The target is a Nudix hydrolase domain-containing protein from Bacteroidia.

Target sequence: MPETHHSKVIQFCPKCGSNDFPPDSGRSFKCRNCGFHFFINSAAAVAALAFNAKGELLFTRRAITPNKGKLDLPGGFIDPGESAEEALKRELKEELGVNVVSLEYFTSAPNEYVFSGYSVFTLDMAFIVVPESLEGLVAMDDISGFEFIRPADVDFNDLPALSMQYFVKEAGRRL

Starting minibinder sequence: GLSDEETRAVIAINARLLAAGRGESPEARIARYEERLARVERNLADPKLPPSERRGYETLQGIYQEAIRLVREEQ

Predicted complex (target, then binder):
């Protein structure tokens, strides 16, 4: 296992501080001192597939590290207490000022981000988005810009997330 | 806003994405889109529907209608 894997990083019970916090399964730990049972779950994330009338897909440009300047699909992590639909509506509003009329689940794919020396496994869920309008977009929050690119024209060296590459390929195949 | 031609293009694109189902029978896909279409039509019939939302629901109506048509034609 890589040094970023939870089996290598998690050493102490987060509830009582005991060093007797062994793996209980491939994705859980159980404290032998206080009985705290901790599970590793994939972080949930959402991504938008929004097409303009020219058949081009909306992308964002990252303003921050990691992958500053690279393409991404609009979206982000689901906050505690949100549905996937709520999260995607919120992210589109925050990032681009876009109001959503309809969302349709498209597909999902796994991904992994290494952040602060720790592997964050994600479940990325892509939705087909019908926006109220794609006119007057404003790049806000953690993005520096946006682009419209036909799925067939996307340079995957410029789109590092494997899940996002999969979504773009699948959308292109169905058109 | 979008022209009529641009609206038709958006409808066609999204309908193709929806109609290209995987692992579902054509009957199951049609039933699901008919349920979604019925919800859209209830919203369009609601006198309290904000005017700013009407165009989006009309586009969505077109998307589900076209998706259903495409699935039926593949049979």

All structures here are computed, and every outcome reflects a prediction about the interface rather than a measured affinity.

What happens when the binder's first helix takes two histidines, A9H and L18H?

Prediction: The variant scores far below the starting design. Originally, A9 rests against target A53, and L18 against target E104 and I128. Polar rings may fit poorly at these sites, but the variant has no reliable modelled placement, and neither mutation can be blamed alone.

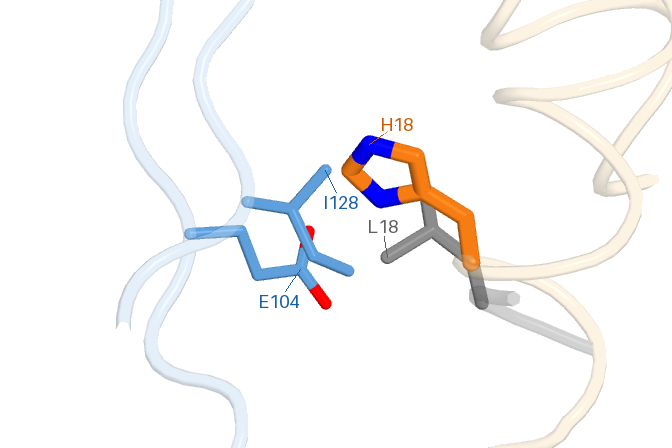
L18H beside target E104 and I128, with the old side chain gray, the new one orange and target residues blue. Dashes in these pictures mark polar contacts in a single prediction; the description keeps to bonds found in a majority of the models.

How does the binder fare with I13R in helix 1 and R36M in helix 2?

Prediction: It underperforms the starting design badly in silico. I13 lies against the hydrophobic target residues F51 and L175, while R36 forms a salt bridge with target E104. The new contacts are uncertain, but adding charge to a greasy patch and removing a charge pair could each be costly.

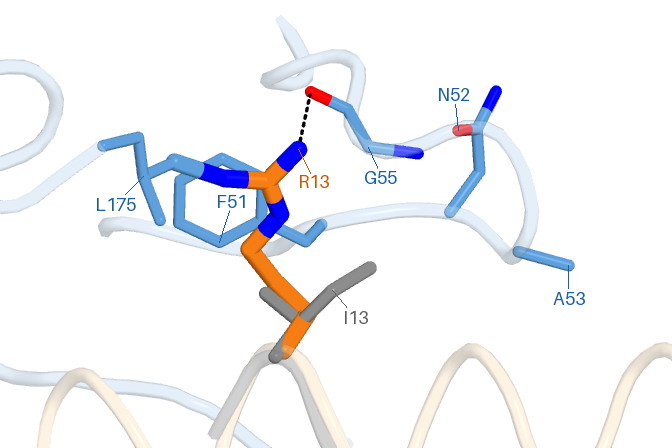
I13R with target F51, A53 and L175.

What does R16Q, in helix 1, do on its own?

Prediction: Predicted affinity is much lower, and the starting design remains the parent sequence. R16 only grazes target R174 and L175, yet the glutamine variant cannot be placed with confidence. Such light contacts do not explain the loss.

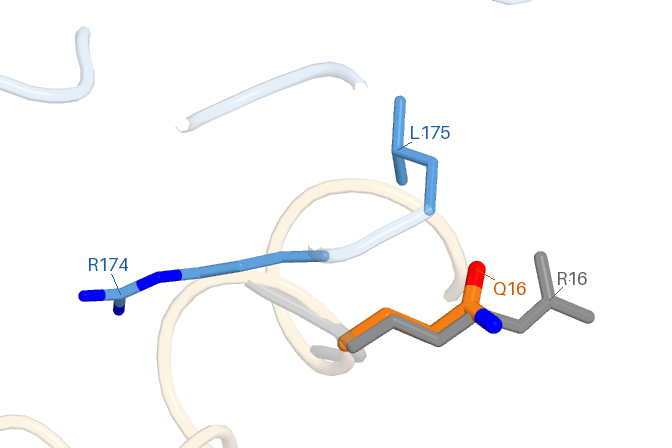
R16Q near target R174 and L175.

What follows from pairing V10L with A20S in helix 1?

Prediction: This variant outperforms the parent sequence in silico, and both mutations are carried forward. V10 touches target A53, whereas the longer leucine also reaches target N52. S20 keeps alanine's contact with target R174 and adds hydrogen bonds to it through both backbone and hydroxyl. Either the wider packing or the polar contacts could supply the gain.

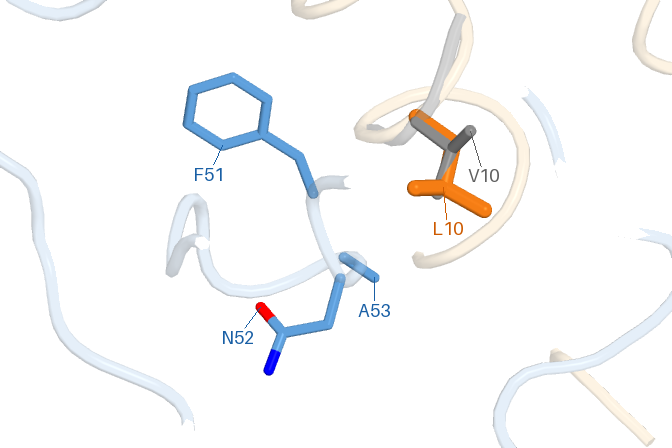
V10L beside target F51, N52 and A53.

How does the new parent sequence respond to L18K in helix 1?

Prediction: The variant scores far below it. Leucine sits against target E104 and I128, while the lysine variant has no dependable binding position. Although lysine might be expected to pair with the glutamate, the site appears to prefer leucine's branched, nonpolar shape.

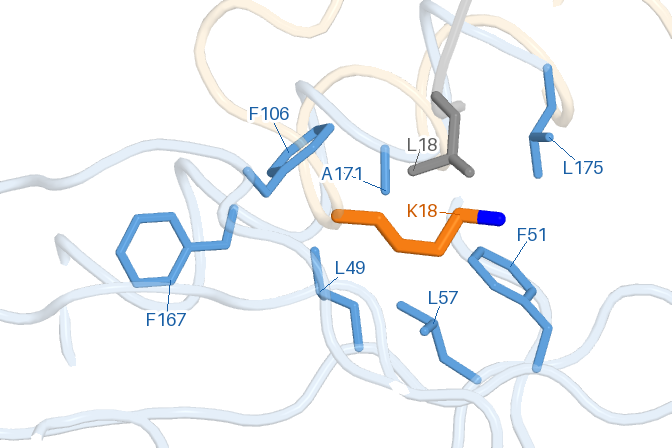
L18K laid onto the earlier design's pose, with target residues including F51, F106 and F167.

What about L10T together with L18W, both in helix 1?

Prediction: Modelled affinity is far lower than for the parent sequence. Threonine puts a shorter, polar group where L10 meets target N52 and A53, and tryptophan may be too bulky beside target E104 and I128. With no trustworthy arrangement of the complex, both explanations remain inferences.

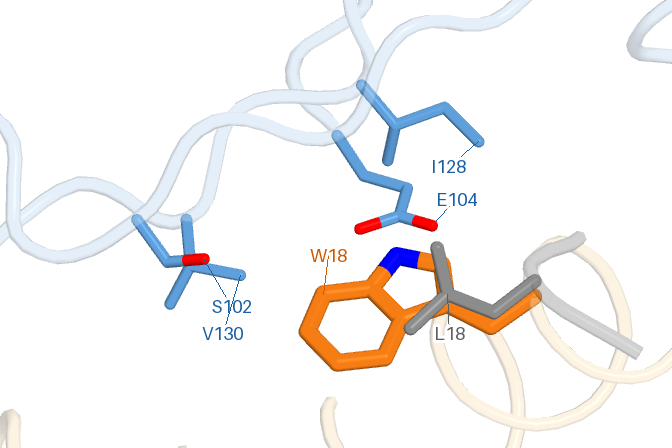
L18W with target S102, E104, I128 and V130.

What is the effect of a small side chain at position 18, L18A?

Prediction: The variant underperforms the parent sequence by a wide margin in silico. Alanine loses leucine's contact with target I128 and scarcely reaches target E104. Binder Y64 also loses its hydrogen bond to that glutamate, while binder Y33 gains one. Leucine's bulk probably both fills space and helps position neighboring contacts.

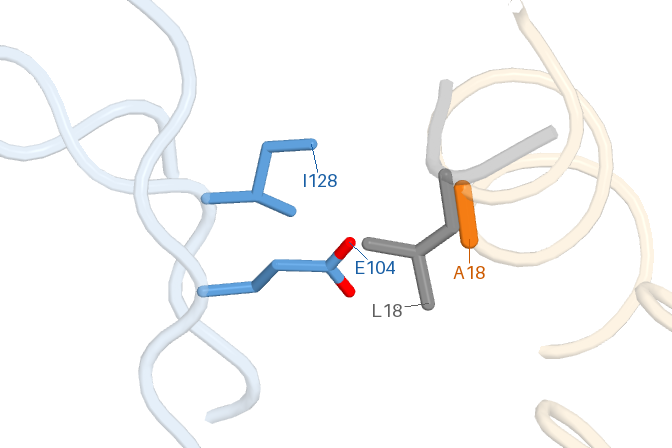
L18A beside target E104 and I128.

Does G1A, in the binder's N-terminal loop, make a difference?

Prediction: It scores about level with the parent sequence and is not kept. A faint contact with target E135 becomes a hydrogen bond from the binder's backbone. Glycine makes that bond in the starting design too, so the methyl group seems to offer little.

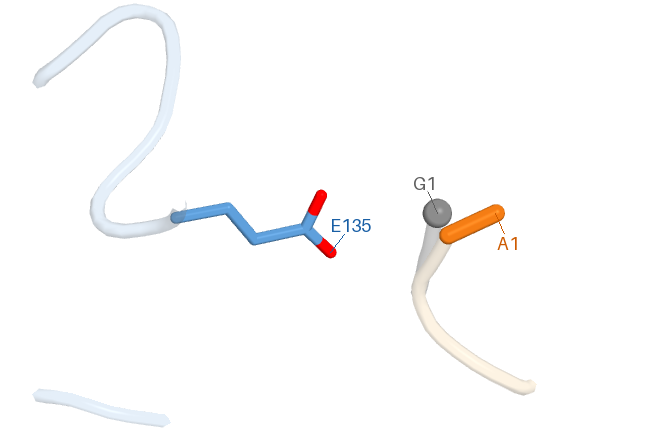
G1A near target E135.

How do L10A and L18F perform together in helix 1?

Prediction: They score below the parent sequence. A10 gives up leucine's packing against target N52 and A53, whereas F18 retains target E104 and I128 and adds V130. Elsewhere, binder L60 leaves target S102, and binder Y33 replaces Y64 in hydrogen bonding to target E104. Phenylalanine may preserve some of leucine's hydrophobic role, but its effect cannot be separated from that of L10A.

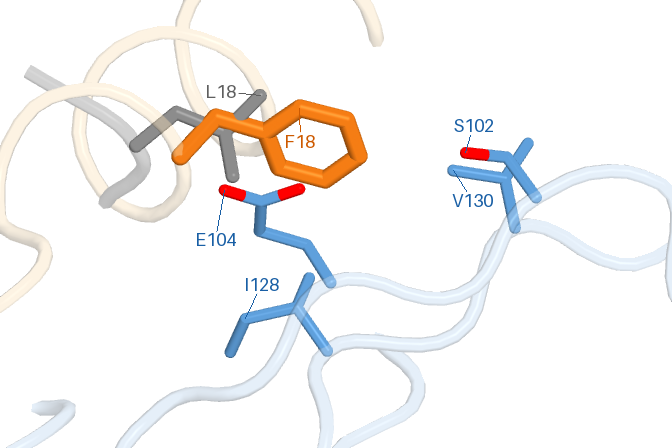
L18F with target S102, E104, I128 and V130.

What comes of E6Y in helix 1 combined with Y64I in helix 3?

Prediction: Computed affinity is much lower. In the parent sequence, E6 leans on target A53, while Y64 hydrogen bonds to target S102 and E104 and packs against the latter. Isoleucine's side chain cannot make those bonds, and a ring at position 6 may crowd the target's loop. The variant's placement is too uncertain to check either idea.

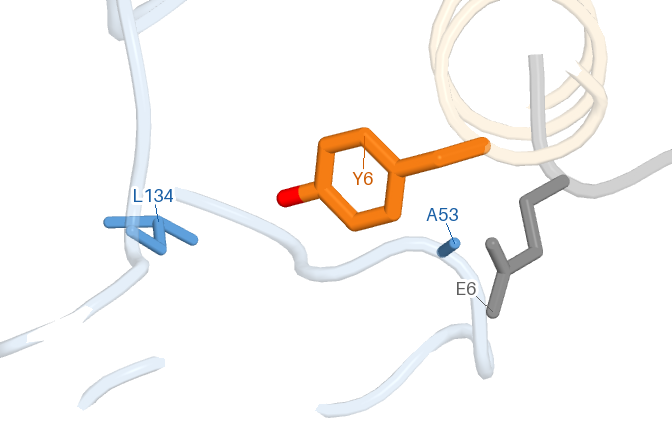
E6Y beside target A53 and L134.

Where does a variant with R32H in helix 2 and P50S in the following loop land?

Prediction: It scores above the parent sequence and replaces it. The salt bridge from R32 to target E104 becomes a histidine hydrogen bond, while position 50 has no lasting target contact before or after. A compact partner may suit this glutamate, or serine may relax the binder's loop, but the contacts do not settle the cause.

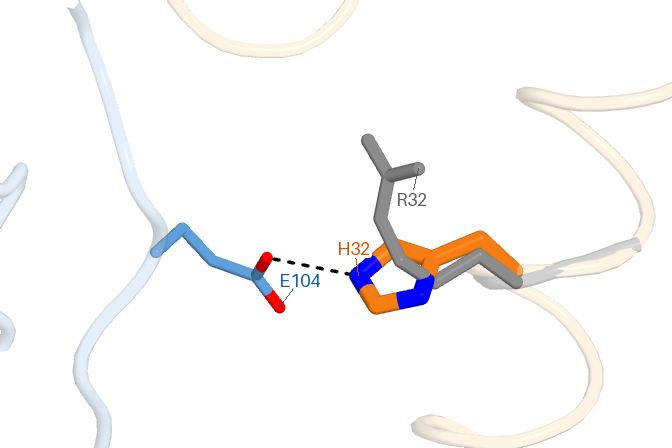
R32H beside target E104.

What if two glutamates in helix 3 are replaced, through E53R and E58Q?

Prediction: Predicted affinity is higher, and both mutations join the parent sequence. E53 only brushes target E132, whereas R53 packs against it, forms a salt bridge and hydrogen bonds to it through the binder's backbone. Binder R36 also gains a hydrogen bond to the backbone of target L103. Position 58 makes no stable contact in either form. Charge complementarity is a plausible explanation, though neither mutation is tested alone.

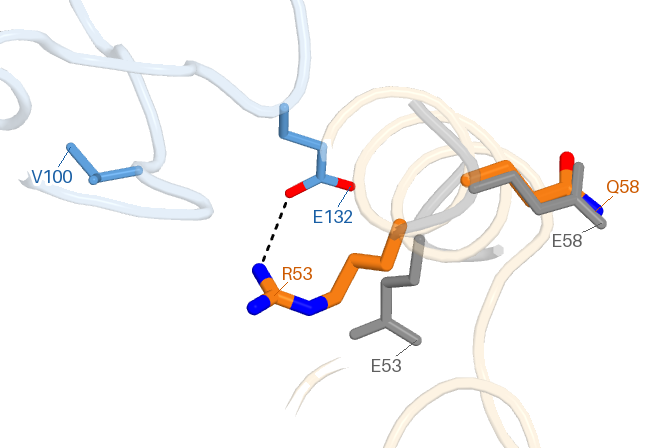
E53R and E58Q with target V100 and E132.

How does this parent sequence take A9L and L18K in helix 1?

Prediction: The variant underperforms heavily in silico. A9 normally meets target A53, and L18 meets target E104 and I128, but no convincing bound arrangement emerges after the change. L18K alone caused a large drop earlier and could suffice here, so little can be concluded about A9L.

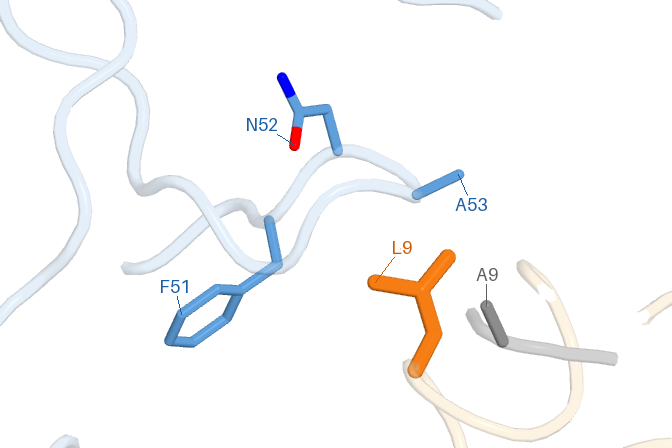
A9L laid onto the earlier design's pose, with target F51, N52 and A53.

What does adding a methyl group in helix 3, G56A, do?

Prediction: The variant outperforms the parent sequence in silico, so A56 stays. Glycine hardly reaches target V101, while alanine nestles against target V101 and E132. The gain comes despite the loss of two backbone-mediated hydrogen bonds, from binder R36 to target L103 and from binder R53 to target E132. Alanine probably fills a small gap and may also steady the helix.

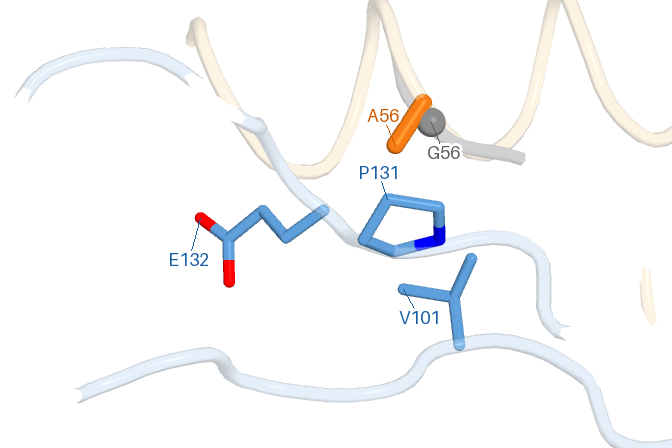
G56A with target V101, P131 and E132.

What is the result of G1E at the N-terminus plus Y64Q in helix 3?

Prediction: Expected affinity is lower than for the parent sequence. Position 1 loses its backbone hydrogen bond to target E135. Q64 only skims target E104, without tyrosine's hydrogen bonds to target S102 and E104, and binder L60 and I63 lose touch with target V130. New contacts, including binder L2 against target L134 and a salt bridge from binder R55 to target E135, apparently do not compensate. Tyrosine's reach may matter, although G1E could share the blame.

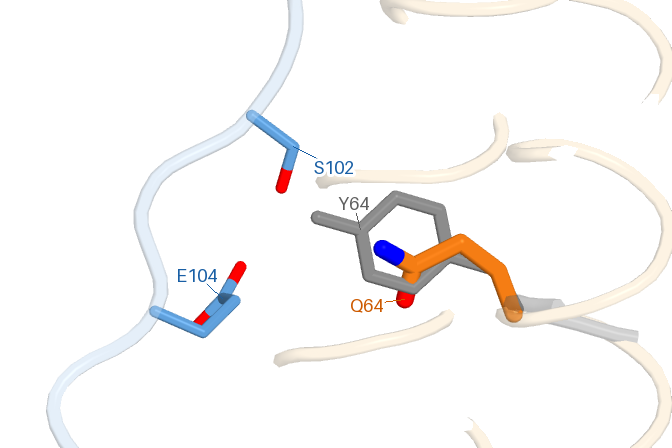
Y64Q beside target S102 and E104.

What do I13R and L17Y, a turn apart in helix 1, do together?

Prediction: The variant scores far below the parent sequence. I13 and L17 both rest against target F51 and L175, and L17 also reaches target I128, A171 and R174. Arginine would bring charge into this largely hydrophobic patch, and tyrosine a larger ring with a polar tip, though the variant's position on the target is unresolved. Both variants carrying I13R drop sharply, which casts suspicion on that mutation without isolating it.

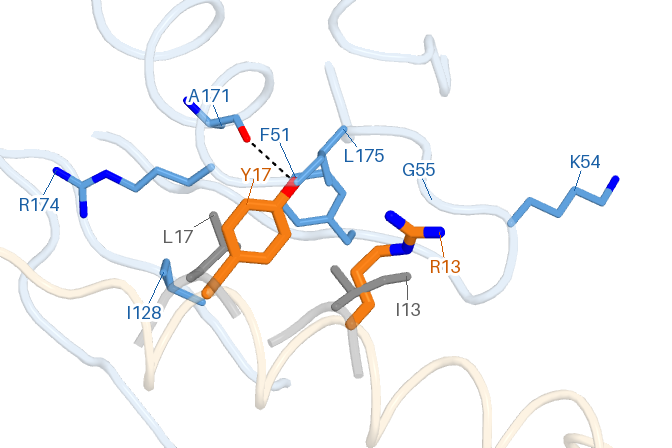
L17Y and I13R with target F51, I128, A171, R174 and L175.

How does R36Q, in helix 2, compare with the parent sequence?

Prediction: The two score about the same, and R36 is retained. Its salt bridge with target E104 dwindles to a marginal contact in the variant, while binder R39 gains a hydrogen bond to the backbone of target V101. The bridge may be dispensable here, or the new bond may offset its loss.

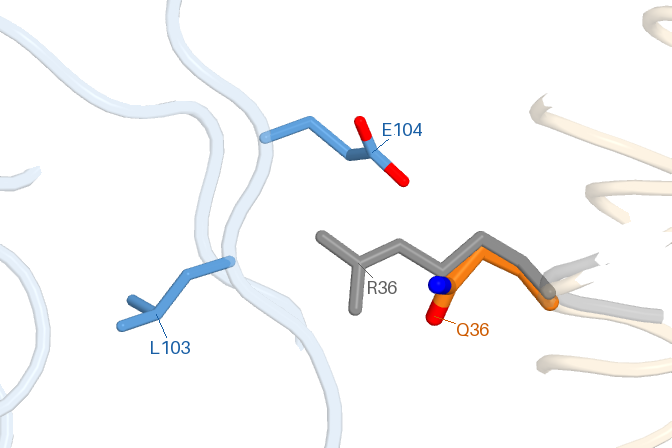
R36Q near target L103 and E104.

What happens when R53K exchanges one positive residue for another in helix 3?

Prediction: Modelled affinity is essentially unchanged, and the parent sequence stands. Lysine still lies against target E132 but lacks arginine's salt bridge. Packing and a nearby positive charge may be enough at this position.

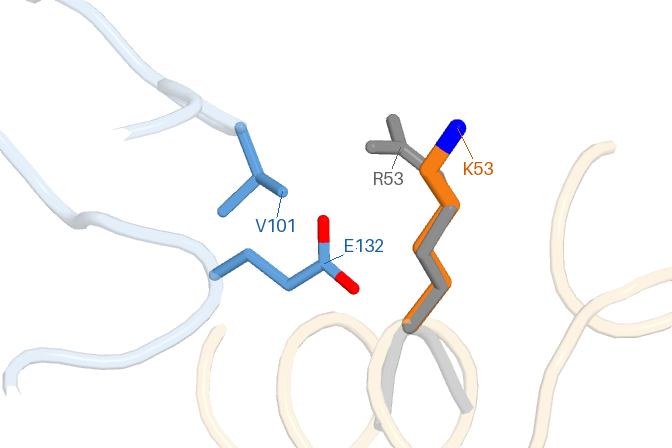
R53K with target V101 and E132.

The best design overall carries V10L, A20S, R32H, P50S, E53R, G56A and E58Q. It scores far above the starting design, and its interface is predicted with confidence.

Final minibinder sequence: GLSDEETRALIAINARLLASGRGESPEARIAHYEERLARVERNLADPKLSPSRRRAYQTLQGIYQEAIRLVREEQ

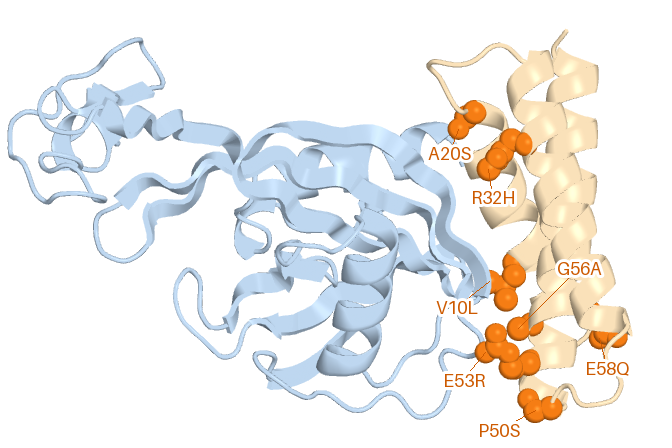
The whole final complex, with the target pale blue, the binder pale orange and side chains that differ from the start as orange spheres.

Against this target, the predictions favor a binder whose first helix lays aliphatic side chains across a largely hydrophobic surface. Binder I13 and L17 cover target F51 and L175, and L18 fits against target E104 and I128. The evidence is clearest at position 18, where lysine and alanine each cause a large drop alone, and every paired variant that replaces the leucine also underperforms. Flanking this core, leucine at 10 and serine at 20 are favored as a pair, one reaching target N52 and A53 and the other hydrogen bonding to target R174.

Along the other two helices, the predictions favor hydrogen bond donors and positive charge facing the target's glutamates. Binder H32 and Y64 both bond to target E104, with the tyrosine also reaching target S102, and either arginine or lysine at binder position 53 suits target E132. Alanine is preferred to glycine at 56, beside target V101, while binder L60 and I63 add nonpolar contact with target V130. Individual salt bridges seem less important, since those from R36 and R53 can each be given up with little predicted change.

The predictions argue against charged or bulky polar residues in the hydrophobic stripe of helix 1, against shrinking L18 and, less certainly, against shortening L10 or replacing Y64. They also favor keeping R16, whose change to glutamine is costly for reasons its contacts do not reveal.